# Substitutions in a minibinder against an Actinomycetota transposase

The target is a transposase from Actinomycetota, possibly a single domain of it.

Target sequence: MISTVQDLAAEALFVSDLQPSQCPSRETVEQTVTAMILRHGSDGCAASVAEEFGDHPEIAVRRMSWVRSELCTGTALQRSPHFAG

Starting binder sequence: PSEEEKKYLLELGKPVVKKLSERALIILLQNATKNVHLLKRAKGGEKYSARELARAQAIVNIAKGVVQVLDEIWDEISPSVKKAVREFKAAL

Computed backbone of the complex, before any changes:
Amino acid sequence: MISTVQDLAAEALFVSDLQPSQCPSRETVEQTVTAMILRHGSDGCAASVAEEFGDHPEIAVRRMSWVRSELCTGTALQRSPHFAG
Amino acid sequence: PSEEEKKYLLELGKPVVKKLSERALIILLQNATKNVHLLKRAKGGEKYSARELARAQAIVNIAKGVVQVLDEIWDEISPSVKKAVREFKAAL
Repeated sequence: MISTVQDLAAEALFVSDLQPSQCPSRETVEQTVTAMILRHGSDGCAASVAEEFGDHPEIAVRRMSWVRSELCTGTALQRSPHFAG
Repeated sequence: PSEEEKKYLLELGKPVVKKLSERALIILLQNATKNVHLLKRAKGGEKYSARELARAQAIVNIAKGVVQVLDEIWDEISPSVKKAVREFKAAL
């Protein structure tokens, strides 16, 4: 369940127009995720991701890596260089 | 398929499995299964463009790579993913 919510955000960002070179703010990323979910629905985002991975797997893997890195930075767990200990 | 092709497909499949959600992975396998059936219809005489056939084959090849990875971790994947894998293999 919780991983499904994070996966939905990743899939929504993936199908968006945002590019790594734009260095989008957290606010822009969050607004874009919401807009993509509203526009395509959860199933639509997942289907588009699956289609891209079938069509252009090397490109899709790199994009999803960027997407998941962006969303980890927003959660405070993964991208912090500091550990609690 | 050759040893080199199997190795290539495995290396392609690893990052796909790692990056996709369970839902997207199932859809990828379901799309591949549909394309297996398309390729069989083409062998049976149904007309498709060269572009459509190449796309269908590429999708099937990615799914073969994904299945190679999932077979190595079979006990760790969910029943839903297992079902999609079994349906893809059965279609081949």

All structures and changes in binding described here are predicted by computation, not measured.

## Variant 1: L12F + L28F + I62L

Three binder helices each receive one substitution. Leu12 in helix 1 and Ile62 in helix 3 both rest against target Pro57, while Leu28 in helix 2 only grazes target Ala50, Phe53 and Gly54.

At a quick pass, the trio seems to help predicted binding greatly, and this variant becomes the incumbent, the design to beat. Phe28 sits against target Phe53 and Gly54, Phe12 touches target Pro57 and Glu58, and Leu62 stays on Pro57. Two salt bridges disappear, from binder Arg23 to target Glu11 and from binder Arg55 to target Glu51. Fuller nonpolar packing may outweigh their loss, but this comparison cannot credit any single substitution.

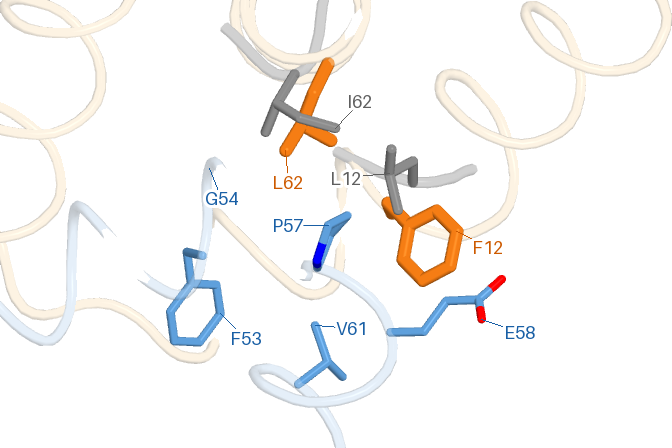
L12F and I62L near target Phe53, Gly54, Pro57 and Glu58, with old side chains gray, new ones orange and target residues blue. Only one of the repeated predictions is pictured each time, with dashes for its possible hydrogen bonds; some don't hold up in repeat predictions, and the text doesn't count them.

## Variant 2: I27E

Binder Ile27, in helix 2, lies across target Ala46, Ala47 and Ala50.

The predicted grip of the I27E variant loosens sharply, and Ile27 stays. No reliable bound arrangement emerges, so the glutamate's contacts are unknown. Alanine methyl groups offer a carboxylate nothing to pair with, and covering them with a charge probably carries a steep desolvation cost.

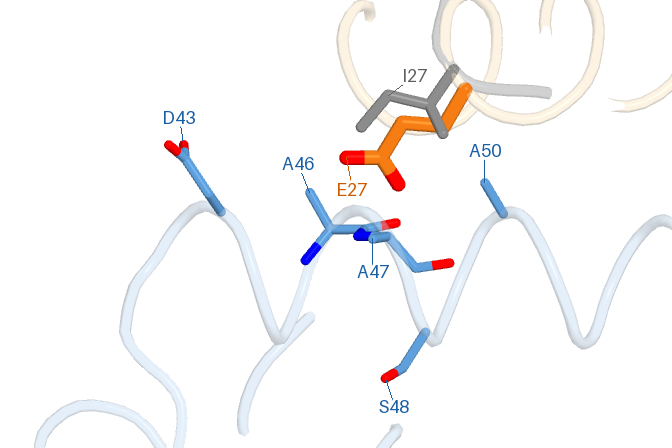
I27E laid onto the incumbent's pose, near target Asp43, Ala46, Ala47 and Ala50.

## Variant 3: R23F

In the incumbent, Arg23 of helix 2 forms a salt bridge with target Asp43 and leans on target Ala46.

R23F within the binding region is predicted to disfavor binding strongly and is dropped. The variant cannot be placed on the target with confidence. A phenyl ring might supply nonpolar contact, but it cannot complement an aspartate, so the missing charge is a likely cause.

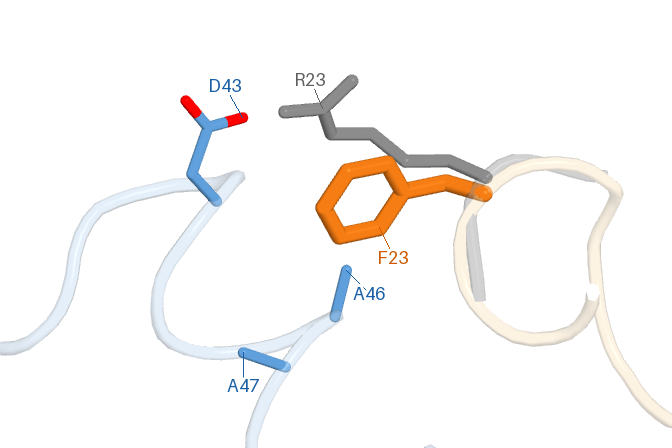
R23F superimposed on the incumbent's pose, beside target Asp43, Ala46 and Ala47.

## Variant 4: L20V

Binder Leu20 sits in the loop between helices 1 and 2, where it touches target Phe53.

The model output for L20V is severely impaired binding, so the incumbent stands. The complex is too uncertain to assign new contacts. Valine is still hydrophobic, but it is shorter and branches closer to the backbone, so it may fall short of the target's ring or strain the loop.

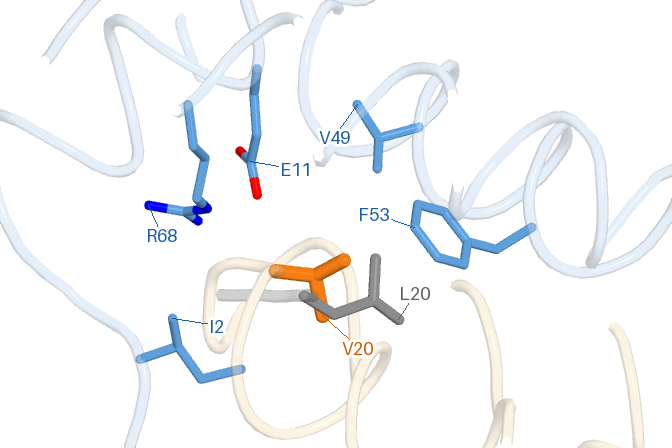
L20V with target Glu11, Val49, Phe53 and Arg68.

## Variant 5: V16S

Binder Val16 meets the same target Phe53 from helix 1.

Modeling suggests that, with V16S, the binder loses much of its affinity, and Val16 is kept. No dependable binding geometry is found. Serine's small polar side chain probably leaves the aromatic ring poorly covered while putting a hydroxyl in nonpolar surroundings.

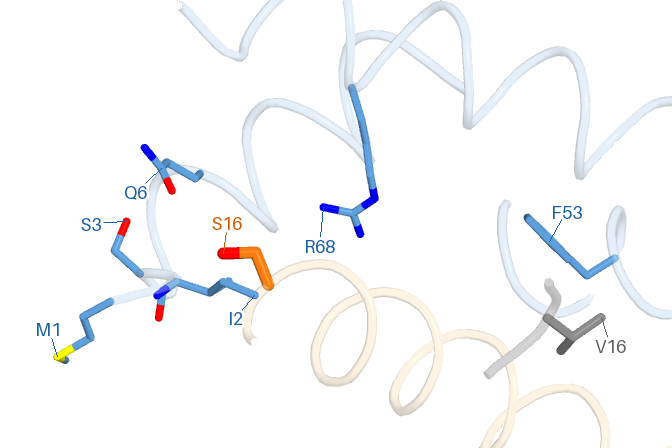
V16S laid onto the incumbent's pose, with target Ile2, Gln6, Phe53 and Arg68.

## Variant 6: F28V

Binder Phe28, introduced in variant 1, covers target Phe53 and Gly54.

Next to the incumbent, the F28V variant is predicted to bind far worse, and it is set aside. Its position on the target is unresolved. Glycine leaves the surface of a target helix open to a broad side chain, and valine is plausibly too short to reach that surface or the neighboring ring.

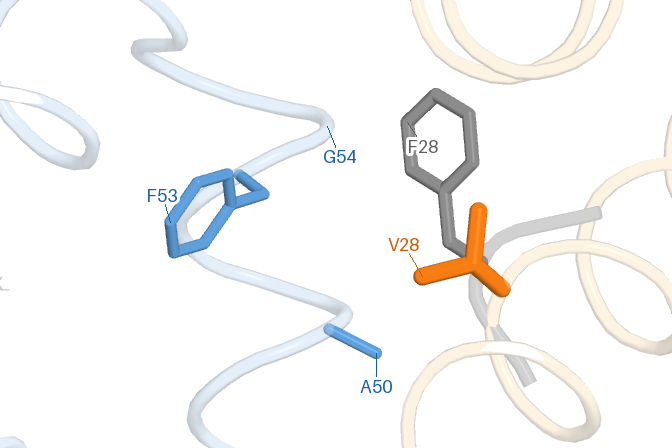
F28V opposite target Ala50, Phe53 and Gly54.

## Variant 7: F12L + L20F + I27M

Binder Phe12 contacts target Pro57 and Glu58, binder Leu20 touches target Phe53, and binder Ile27 spans the target's alanine patch.

On a quick look at the prediction, the combination seems to hurt binding badly, and it is not adopted. There is no trustworthy structure from which to apportion blame. All three replacements are hydrophobic, which suggests that shape matters here as well as greasiness.

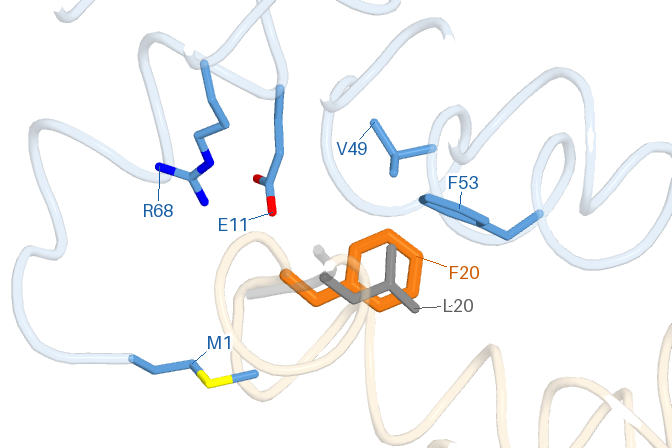
L20F with target Glu11, Val49, Phe53 and Arg68.

## Variant 8: K19Q

Binder Lys19, at the end of helix 1, lies against target Phe53 and Met64. It hydrogen-bonds to target Ser65 and, through its backbone, to target Arg68.

The modeled grip of the K19Q variant tightens, making it the new incumbent. Gln19 preserves those contacts, adds packing against target Val61 and hydrogen-bonds to that residue's backbone. A neutral amide can both donate and accept hydrogen bonds and is cheaper to bury than lysine's charge, which may explain the gain, particularly near the positive Arg68.

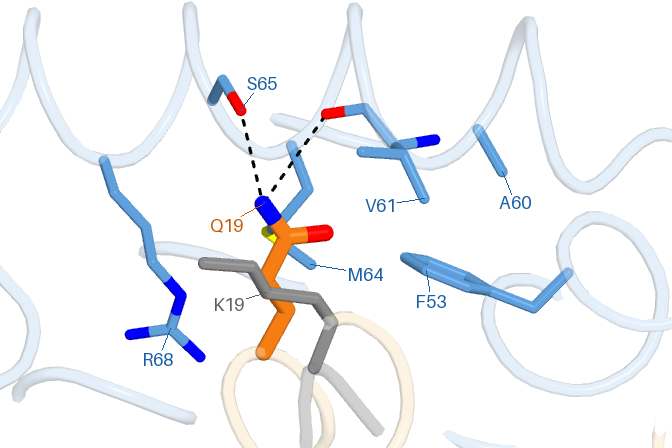
K19Q among target Phe53, Val61, Met64, Ser65 and Arg68.

## Variant 9: K18A

Binder Lys18, in helix 1, has no lasting contact with the target.

K18A has a roughly neutral influence on predicted binding, and the incumbent keeps its lysine. Ala18 makes no consistent contact either, so this side chain probably contributes little to the interface.

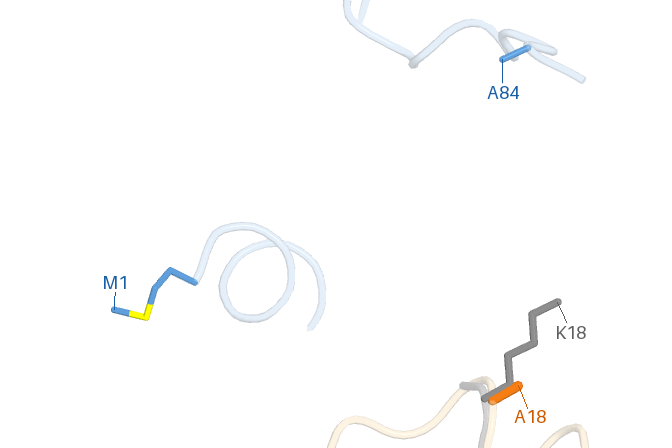
K18A with target Met1 and Ala84.

## Variant 10: K18L + R23L + A24L

Binder Lys18 has no regular partner on the target. In this incumbent, binder Arg23 pairs with target Asp43, hydrogen-bonds to target Ser42 and touches target Ala46, which binder Ala24 in helix 2 also contacts.

The model output for this combination is greatly impaired binding, and the incumbent is unchanged. No credible complex is obtained. Losing the salt bridge would fit the R23F result, and crowding at position 24 could contribute, but this variant does not separate the effects.

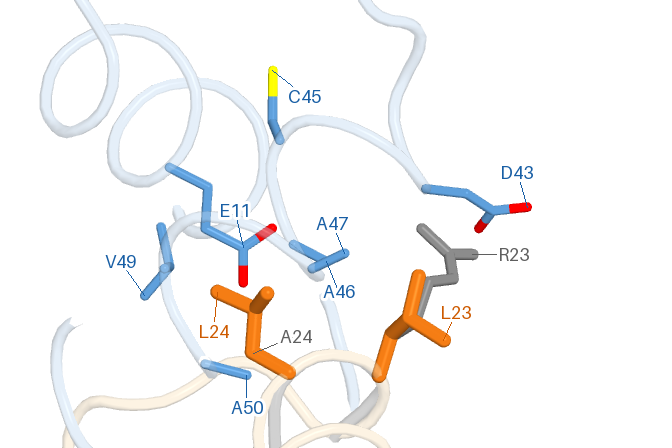
A24L and R23L laid onto the incumbent's pose, near target Glu11, Asp43, Ala46 and Ala50.

## Variant 11: K18M + A24W + F28L

Binder Ala24 rests on target Ala46 and binder Phe28 on target Gly54, while binder Lys18 remains unengaged.

Modeling suggests a large loss of affinity upon these substitutions, so none is carried forward. The bound orientation is uncertain. Tryptophan may not fit where a methyl group sits, and leucine offers less surface than the ring it replaces. Either or both could be responsible.

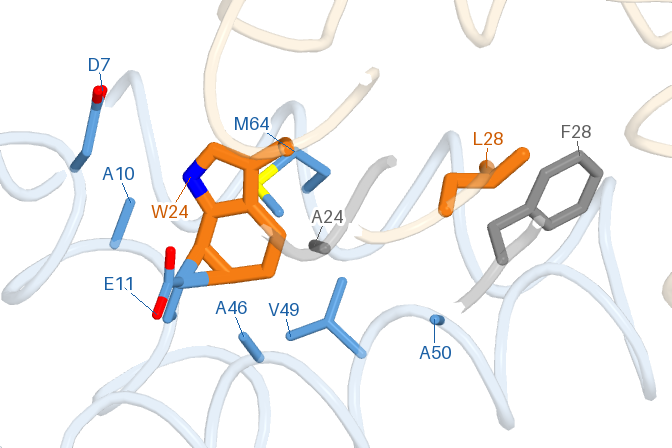
A24W and F28L with target Glu11, Ala46, Val49 and Ala50.

## Variant 12: E22Q + A24W + I59L

Binder Glu22, in helix 2, makes no persistent target contact. Binder Ala24 touches target Ala46, and binder Ile59 in helix 3 covers target Gly54.

Beside the incumbent, this variant is expected to bind far worse, and it is discarded. Its contacts cannot be read reliably. Sharing A24W with variant 11 casts suspicion on bulk at position 24, although altered packing at position 59 remains possible.

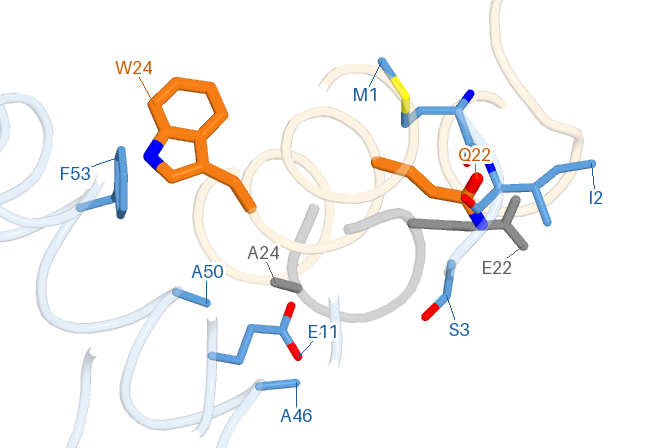
A24W and E22Q superimposed on the incumbent's pose, with target Glu11, Ala46, Ala50 and Phe53.

## Variant 13: E22L

Binder Glu22, which lacks a stable partner on the target, now changes alone.

At a quick pass, E22L seems binding-neutral in the prediction, and Glu22 stays. Leu22 also fails to engage the target consistently, so the added hydrophobic surface presumably has nothing to cover.

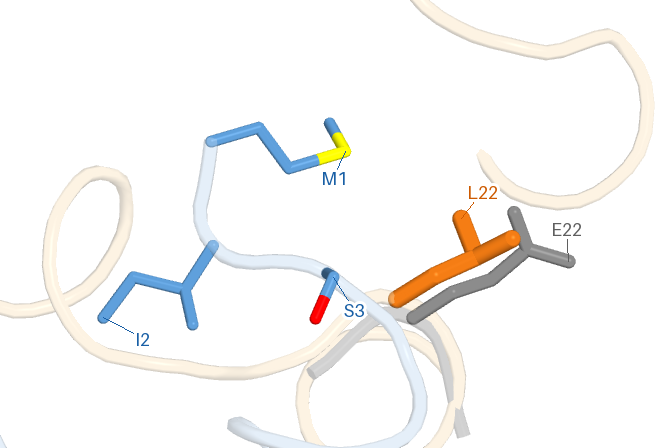
E22L with target Met1, Ile2 and Ser3.

## Variant 14: A24S

Binder Ala24, next to target Ala46, gains a hydroxyl group.

The computed grip of the A24S variant neither tightens nor loosens appreciably, so Ala24 is retained. Ser24 hydrogen-bonds to target Glu11 and to the backbone of target Ala46. Serine appears small enough to fit, but its new bonds may only repay the cost of taking polar groups out of water.

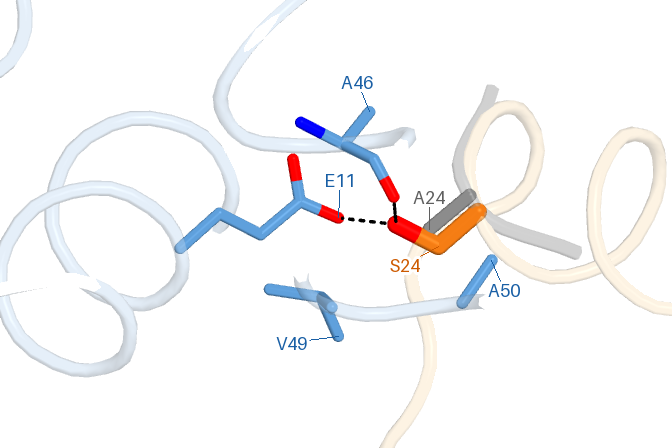
A24S near target Glu11, Ala46, Val49 and Ala50.

## Variant 15: F12L

Binder Phe12, which lies on target Pro57 and Glu58, returns to the starting leucine.

F12L within the binding region is predicted to favor binding, and this variant becomes the incumbent. Leu12 touches the same target residues. Elsewhere, binder Tyr8 gains a hydrogen bond to target Glu58, and binder Phe28 regains contact with target Phe53. The smaller side chain may let these neighbors settle closer. By inference, the gain in variant 1 comes from L28F, I62L or both, though that comparison precedes K19Q.

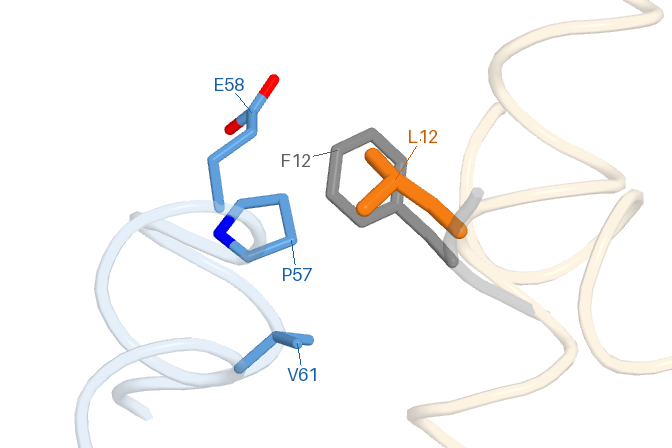
F12L beside target Pro57, Glu58 and Val61.

## Variant 16: A24L

In this incumbent, binder Ala24 only brushes target Glu11, Ala46 and Ala50.

The model output for A24L is heavily impaired binding, and alanine stays. No convincing bound structure results. With serine tolerated and both tryptophan variants faring badly, the likeliest reading is that the chains pass too close here for a large side chain. Light contact need not mean spare room.

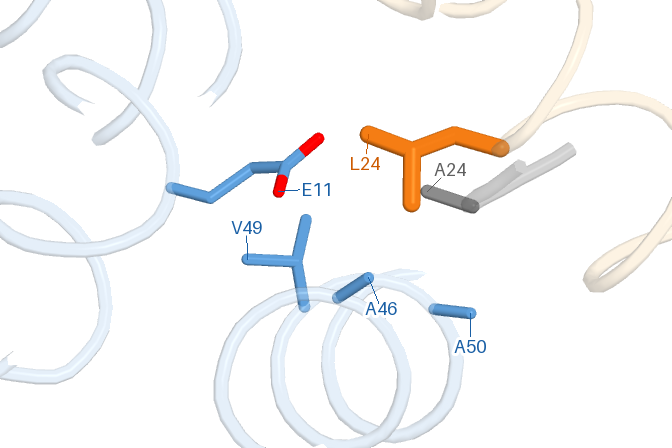
A24L near target Glu11, Ala46, Val49 and Ala50.

## The resulting design: K19Q + L28F + I62L

Variant 15 is the best design overall. It is predicted to bind far better than the start, and its interface is modeled with confidence.

Final binder sequence: PSEEEKKYLLELGKPVVKQLSERALIIFLQNATKNVHLLKRAKGGEKYSARELARAQAIVNLAKGVVQVLDEIWDEISPSVKKAVREFKAAL

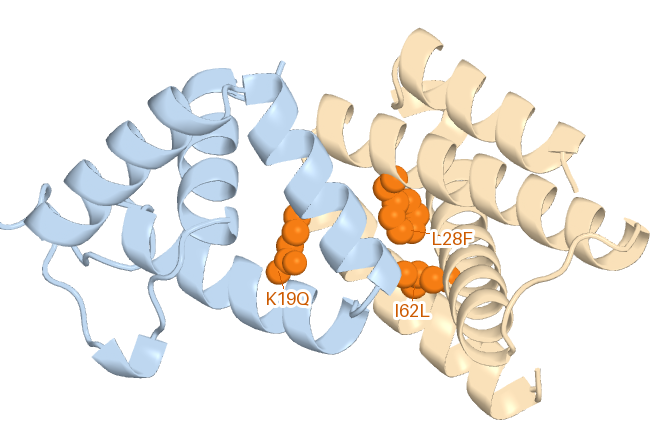
The whole final complex, with the target pale blue, the binder pale orange and the K19Q, L28F and I62L side chains as orange spheres.

## What this target wants from a binder

The predictions favor a closely fitted nonpolar center against the target's helices. Binder Val16, Leu20 and Phe28 surround target Phe53, and binder Ile27 covers target Ala46, Ala47 and Ala50. A single substitution at each of these four positions causes a large predicted loss. Binder Ile59 on target Gly54, Leu62 on target Pro57 and Pro15 on target Val61 extend the surface, though none is tested alone. At binder position 12, leucine is favored over phenylalanine.

Around that center, the predictions favor matched polar groups: glutamine at binder position 19, bonding to target Ser65 and the Val61 backbone, and arginine at position 23, pairing with target Asp43. Binder Tyr8, Ser21 and Arg55 meet target Glu58, Glu11 and Asp55 respectively, but their individual worth is untested. Binder position 24 is best kept small, as alanine or serine.

The predictions argue against polarity at binder position 16, a shorter branched side chain at 20 or 28, negative charge at 27, a hydrophobic replacement at 23 and bulk at 24. The single substitutions tried at positions 18 and 22 leave predicted binding about the same.